User: What surface does this minibinder cover on its target, an Rrf2 family transcriptional regulator from Eubacteriales?

Target: MQLNITTDYAIRAVLQLAKSNKVLSTTKIAEEMNIPGNYLPSIIQKLRESGIVSVKRGAKGGSDLARPASEISLYEIINAMETTTRINRCLEPDCYCSRDATEDCKVREAYQEMQVLMDKCMQNITLADLV

Starting binder: SNFERNLAEKVSQIELPEVFLQFMKIMYGMLKDAKNLRALRFAYRLFRAKLKKLKGISDEQKKEAKEILEEYKKVIKKLQ

This is the structural model for those sequences.
């Protein structure tokens, strides 16, 4: 699985908020992290909906982390920005798991176990670990 | 650190080359963006060691893993 570009931008944005430890405007975030400005509004909205950032309105408005950097995991950021975190499309409803159940079940089971491992690893990596 | 211990533990459990390659790419993207030199160096050494031990890896997958390791090295040199 390769992260889509908006997820990469979201990680940059949240890392900058963690490093600065203060409210930053969307313009400041975009400039400092080389994020195209047209991407940030939707990214910030998704991150807000997931409880990762908070948004303040007004002349001194912007975004900051909604929780301490030590409590925000990489998994949460990826999950907020991705429609799926699955390693293989076989875990999707439209996968080839309708084939020979014996071999497909063993392949599917192995990928499910690996997906759990990846999720647990990402859940244990926090923004505080990275800044 | 807890990050280093956690990463080493989870990487040791990876058995499929496809999962290993995907994990390397995800970690590269995040660590590069964080510009965390210590974390980048640790990840580089860990993944290099894992590549030597990983069974069932094809020549094409091994080549891809080495290319990803070269990207780690480039960023590490840039930051140090």
């Amino acid at each position: 699985m390769q992260l889509n570009i908006t997820t990469d931008y979201a990680i940059r944005a949240v890392l900058q908020l963690a490093k600065s430890n203060k409210v930053l405007s969307t313009t400041k975030i975009a400039e400092e992290m080389n994020i195209p400005g047209n991407y940030l509004p939707s990214i910030i909205q998704k991150l807000r909906e997931s409880g990762i950032v908070s948004v303040k309105r007004g002349a001194k408005g912007g975004s900051d982390l909604a929780r301490p950097a030590s409590e925000i995991s990489l998994y949460e950021i990826i999950n907020a920005m991705e429609t799926t975190t699955r390693i293989n499309r076989c875990l999707e409803p439209d996968c080839y798991c309708s084939r020979d159940a014996t071999e497909d079940c063993k392949v599917r089971e192995a990928y499910q176990e690996m997906q759990v491992l990846m999720d647990k690893c990402m859940q244990n990596i926090t923004l505080a670990d990275l800044v | 650190s807890n990050f280093e211990r956690n990463l080493a533990e989870k990487v040791s459990q990876i058995e499929l080359p496809e999962v290993f390659l995907q994990f390397m790419k995800i970690m590269y993207g995040m660590l590069k963006d964080a510009k965390n030199l210590r974390a980048l160096r640790f990840a580089y050494r860990l993944f290099r060691a894992k590549l030597k031990k990983l069974k069932g890896i094809s020549d094409e997958q091994k080549k891809e893993a080495k290319e990803i390791l070269e990207e780690y090295k480039k960023v590490i040199k840039k930051l140090q």

Reply: It covers a largely helical, hydrophobic surface edged with charged residues, drawn mostly from the two ends of the target chain. The structures are modelled, so every binding effect here is a prediction rather than a measurement.

User: Binder K10 lies against target L117, K120 and C121, while binder D33 forms a salt bridge with target R12 near D8. Does binding survive K10I+D33Y intact?

Reply: Yes, and it is predicted to improve, so both substitutions carry forward. I10 keeps target L117 and C121, while Y33 hydrogen-bonds to target R12 and, through backbone, K19. Relief of like-charge repulsion at either position may help.

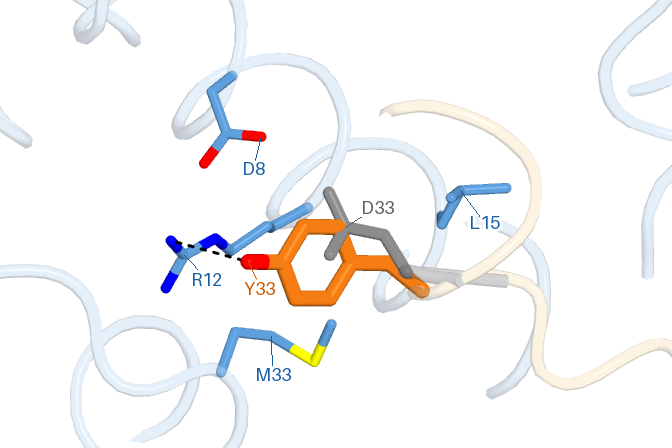
D33Y is shown with the old side chain gray, the new one orange, and target D8, R12 and L15 blue. Each close-up shows one of several predicted models, with close polar atoms joined by dashes; the text counts only contacts that most of the models share.

User: Binder F23 touches target M118, and binder M30 touches target I11, L74 and L130. Is F23I+M30E a downgrade from the best design so far?

Reply: Yes, a large predicted downgrade, and it is dropped. No reliable binding arrangement emerges. Burying a charge among hydrophobic residues is a plausible cause, but losing the aromatic ring could also matter.

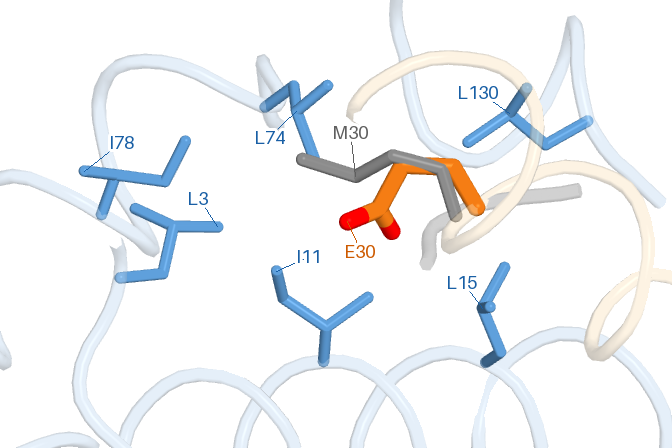
M30E is shown with target I11, L74 and L130.

User: Binder I26 only grazes target L3, I78, M118 and M122. Is I26Y favourable?

Reply: It is predicted to be neutral, so I26 stays. Tyrosine settles against target L3, M118 and M122, but binder F3 loses target L130, possibly offsetting the gain.

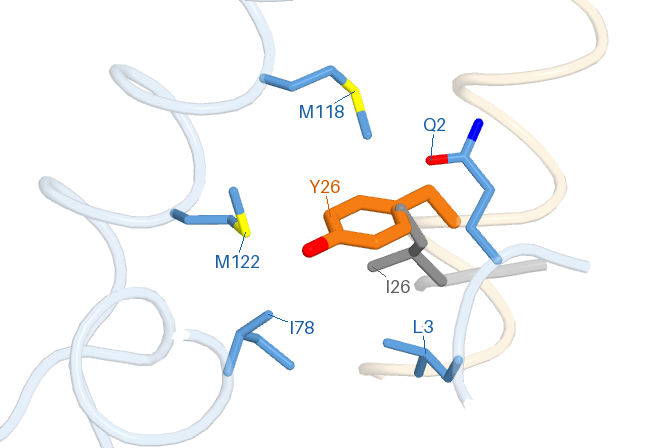
I26Y is shown with target L3, M118 and M122.

User: Binder Q13 rests on target L117. Does Q13K weaken or strengthen binding?

Reply: Neither; predicted binding is steady, and Q13 stays. Lysine makes the same contact, and a new hydrogen bond from binder E18 to target Y111 brings no evident benefit.

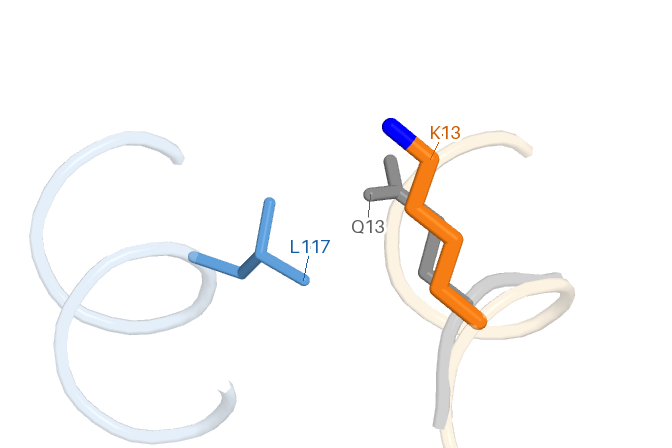
Q13K is shown with target L117.

User: Binder F3 touches target I125 and L130, while binder A39, in helix 3, has no lasting contact. Summarise the consequence of F3K+A39K.

Reply: Enhanced binding is predicted, making this candidate the best design so far. The binder shifts, with K3 against target A128 and D129, and K39 hydrogen-bonding to the backbone of target A128 and V131. Gripping the target's tail may help, though neither substitution is tested alone.

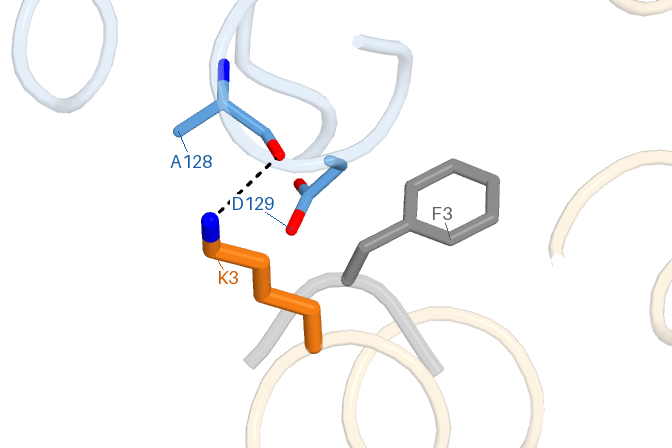
F3K is shown with target A128 and D129, the old binder overlaid on the new pose.

User: Binder A34 touches target V131. Does binding survive A34V intact?

Reply: No, it is predicted to weaken, so alanine stays. Valine adds contacts with target L15 and L130 and a backbone hydrogen bond to target K19, while binder M27 loses target I125. A branched side chain may crowd this spot or suit the helix less well.

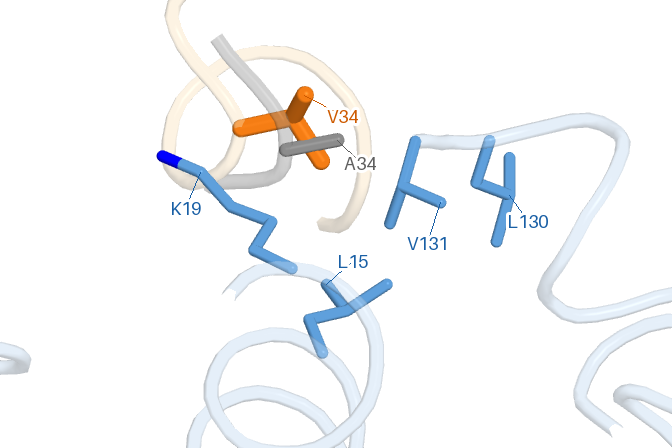
A34V is shown with target L15, K19, L130 and V131.

User: Binder I10 now meets target C121, N124 and I125. Is I10N a downgrade?

Reply: No, the prediction is essentially a lateral move, and I10 stays. Asparagine hydrogen-bonds to target N124 and the backbone of C121, perhaps compensating for its smaller nonpolar surface.

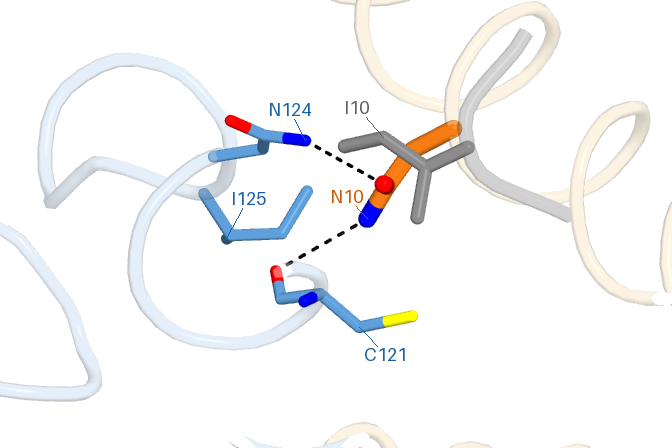
I10N is shown with target C121, N124 and I125.

User: Binder L16, in a loop, leans on target L117. Is L16Y a favourable change?

Reply: Yes, it is predicted to be favourable and carries forward. Tyrosine lies against target E113 and M114 and hydrogen-bonds to E113, while binder V19 picks up target L117. A ring with a polar tip seems suited to this partly charged edge.

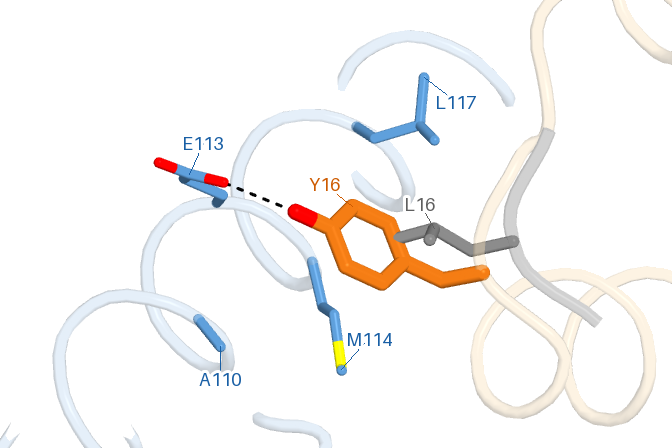
L16Y is shown with target E113, M114 and L117.

User: Binder K3 touches target A128 and forms a salt bridge with D129, while binder G29 just brushes target I11. Does K3F+G29P weaken or strengthen binding?

Reply: It strengthens predicted binding, and both substitutions are kept. The restored F3 rests on target D129 without the salt bridge, and P29 sits against target I11. Proline often disrupts helices, but its added packing may outweigh that here. Either substitution could supply the gain.

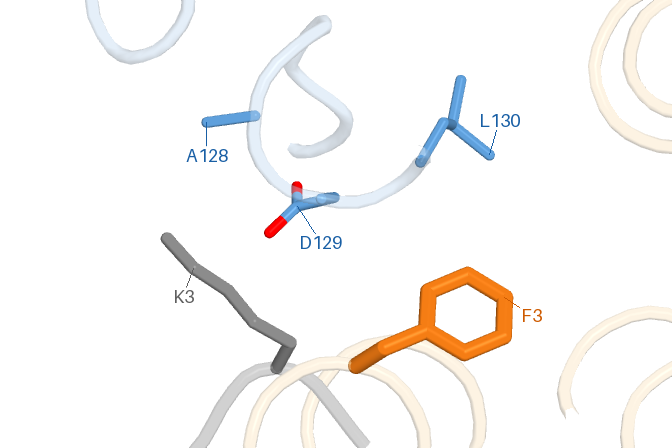
K3F is shown with target A128, D129 and L130.

User: Binder Y16 hydrogen-bonds to target E113 and touches M114, while binder F23 covers target M118, C121 and I125. Summarise the consequence of Y16D+F23M.

Reply: Greatly reduced binding is predicted, and the candidate is dropped. D16 loses the hydrogen bond, and M23 loses target I125. Placing a negative charge near target E113 may compound the thinner packing.

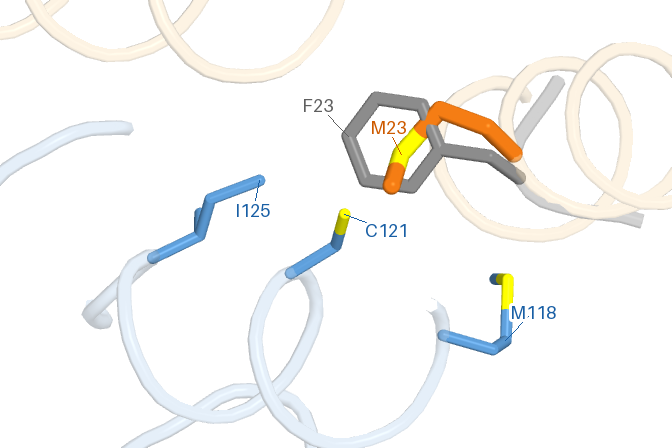
F23M is shown with target M118, C121 and I125.

User: Binder Y33 lies against target D8 and R12, hydrogen-bonding to both. Does binding survive Y33K intact?

Reply: No, predicted binding weakens sharply, so tyrosine stays. Lysine forms a salt bridge with target D8 but sits near the positive R12, and neighbouring binder P29 and A34 lose packing. This pair of opposite charges probably prefers a neutral partner.

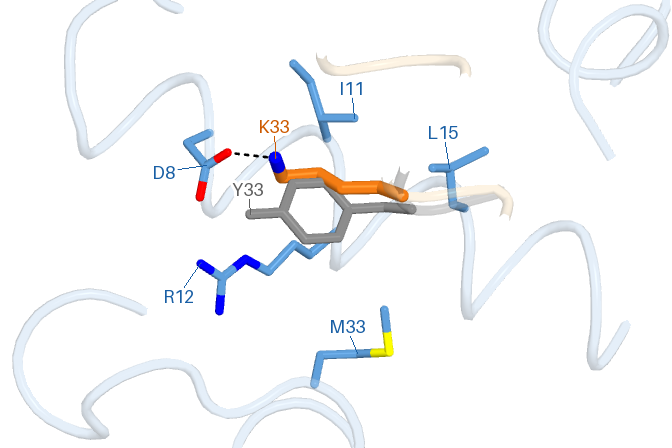
Y33K is shown with target D8, I11 and R12.

User: Binder V19 nestles among target M114, L117 and M118. Should V19M count as a downgrade?

Reply: Yes, it is a predicted downgrade, and valine stays. Methionine loses target M114, and binder N6, I10 and I14 each lose a contact. The longer side chain may nudge helix 1 out of place.

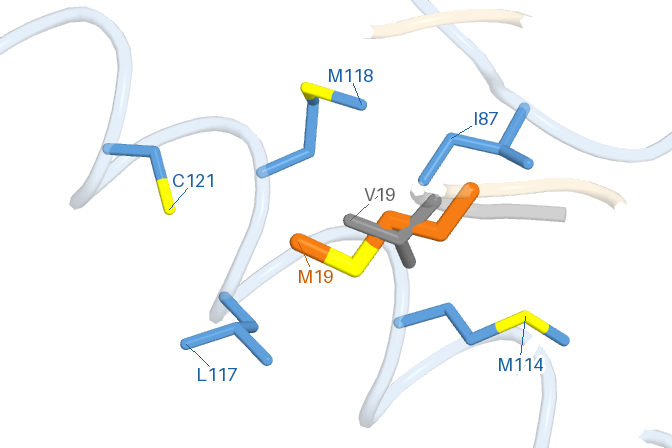
V19M is shown with target M114, L117 and M118.

User: Binder Y33 bridges target D8 and R12, while binder E67, in helix 4, makes no consistent contact. Is Y33W+E67L favourable?

Reply: It is predicted to be neither favourable nor harmful, and is not kept. Tryptophan hydrogen-bonds to target D8 and lies against R12, while L67 stays off the interface. Another aromatic ring can apparently do much of tyrosine's job.

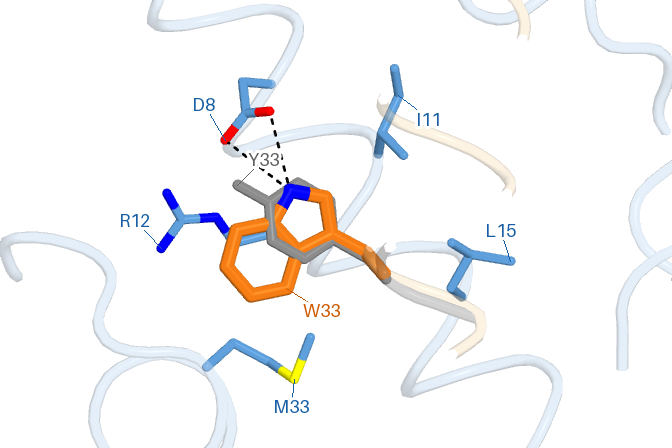
Y33W is shown with target D8 and R12.

User: Binder F23 covers target M118, C121 and I125, and binder K39 hydrogen-bonds to the backbone of target D129 and V131. Does F23M+K39R weaken or strengthen binding?

Reply: It weakens predicted binding, so neither is kept. M23 touches the same residues, and R39 retains both hydrogen bonds and adds one to the backbone of target L130. The contacts do not explain the loss.

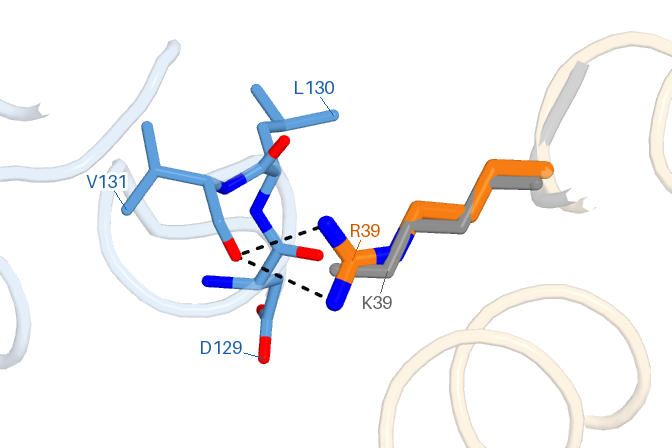
K39R is shown with target D129, L130 and V131.

User: Binder A34 touches target L15 and L130 and has a backbone hydrogen bond to K19, while binder I68 has no stable target contact. Summarise the consequence of A34M+I68D.

Reply: Much reduced binding is predicted, and the candidate is dropped. M34 keeps only target L130, and D68 gains no contact. Methionine may be too bulky, or aspartate may destabilise the binder's own fold.

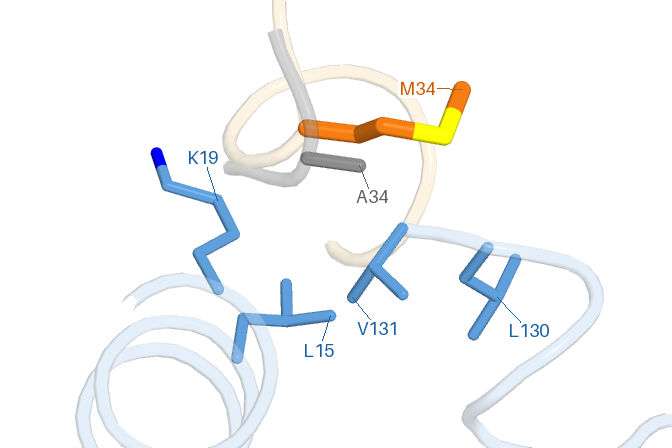
A34M is shown with target L15, K19 and L130.

User: Binder K25 skims target M1 and Q2, while binder K39 holds the backbone of target D129 and V131. Does binding survive K25I+K39L intact?

Reply: No, it is predicted to weaken greatly, and neither is kept. I25 remains peripheral, while L39 touches target L130 but cannot make lysine's hydrogen bonds. The binder shifts, and its N2 replaces N6 in bonding to target N124 and D129. Losing the hold on the tail is a likely cause, though it is not isolated.

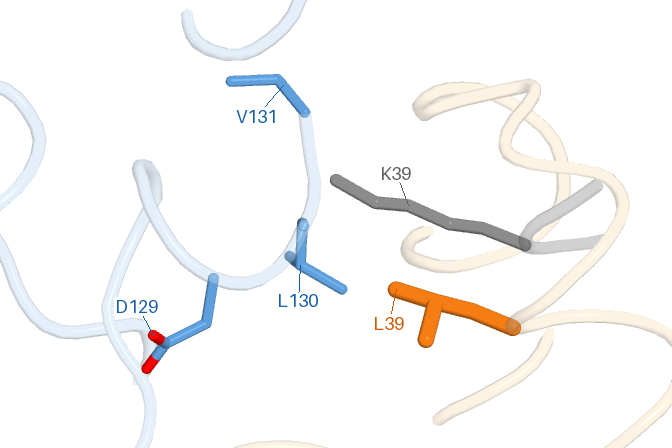
K39L is shown with target D129, L130 and V131.

User: Which design is best overall?

Reply: The one carrying K10I+L16Y+G29P+D33Y+A39K, with position 3 back to phenylalanine. It is predicted to bind far better than the start, and its interface is modelled with confidence.

Final binder: SNFERNLAEIVSQIEYPEVFLQFMKIMYPMLKYAKNLRKLRFAYRLFRAKLKKLKGISDEQKKEAKEILEEYKKVIKKLQ

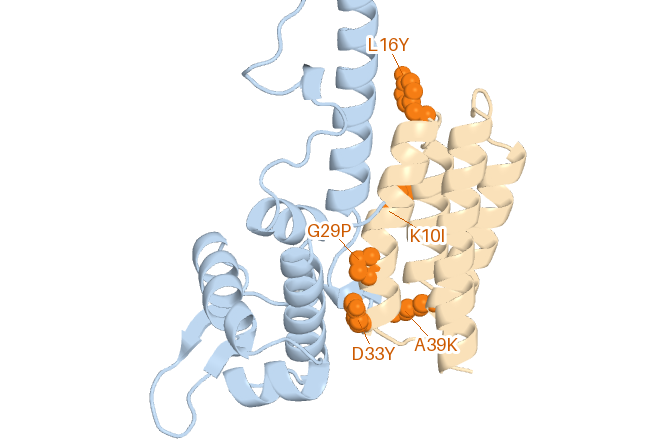
The final complex is shown with the target pale blue, the binder pale orange, and side chains that differ from the start as orange spheres.

User: What does this target want from a binder?

Reply: The predictions favour a hydrophobic face on binder helix 2, with V19, F23, I26 and M30 covering the patch around target L74, M118 and L130. Compact side chains fit best at two spots: valine over methionine at binder 19, and alanine over valine at 34.

Around that core, they favour a neutral, hydrogen-bonding aromatic at binder 33 for target D8 and R12, and tyrosine at binder 16 for target E113. The best design also has lysine at 39 reaching the target's tail and proline at 29 against target I11, though neither is tested alone. Binder positions 10, 13 and 26 tolerate some variation.

The predictions argue against charge at binder 33 and extra bulk at 19 or 34. Less certainly, since these come from paired substitutions, they discourage acidic residues at binder 16, 30 or 68 and replacing F23 or K39.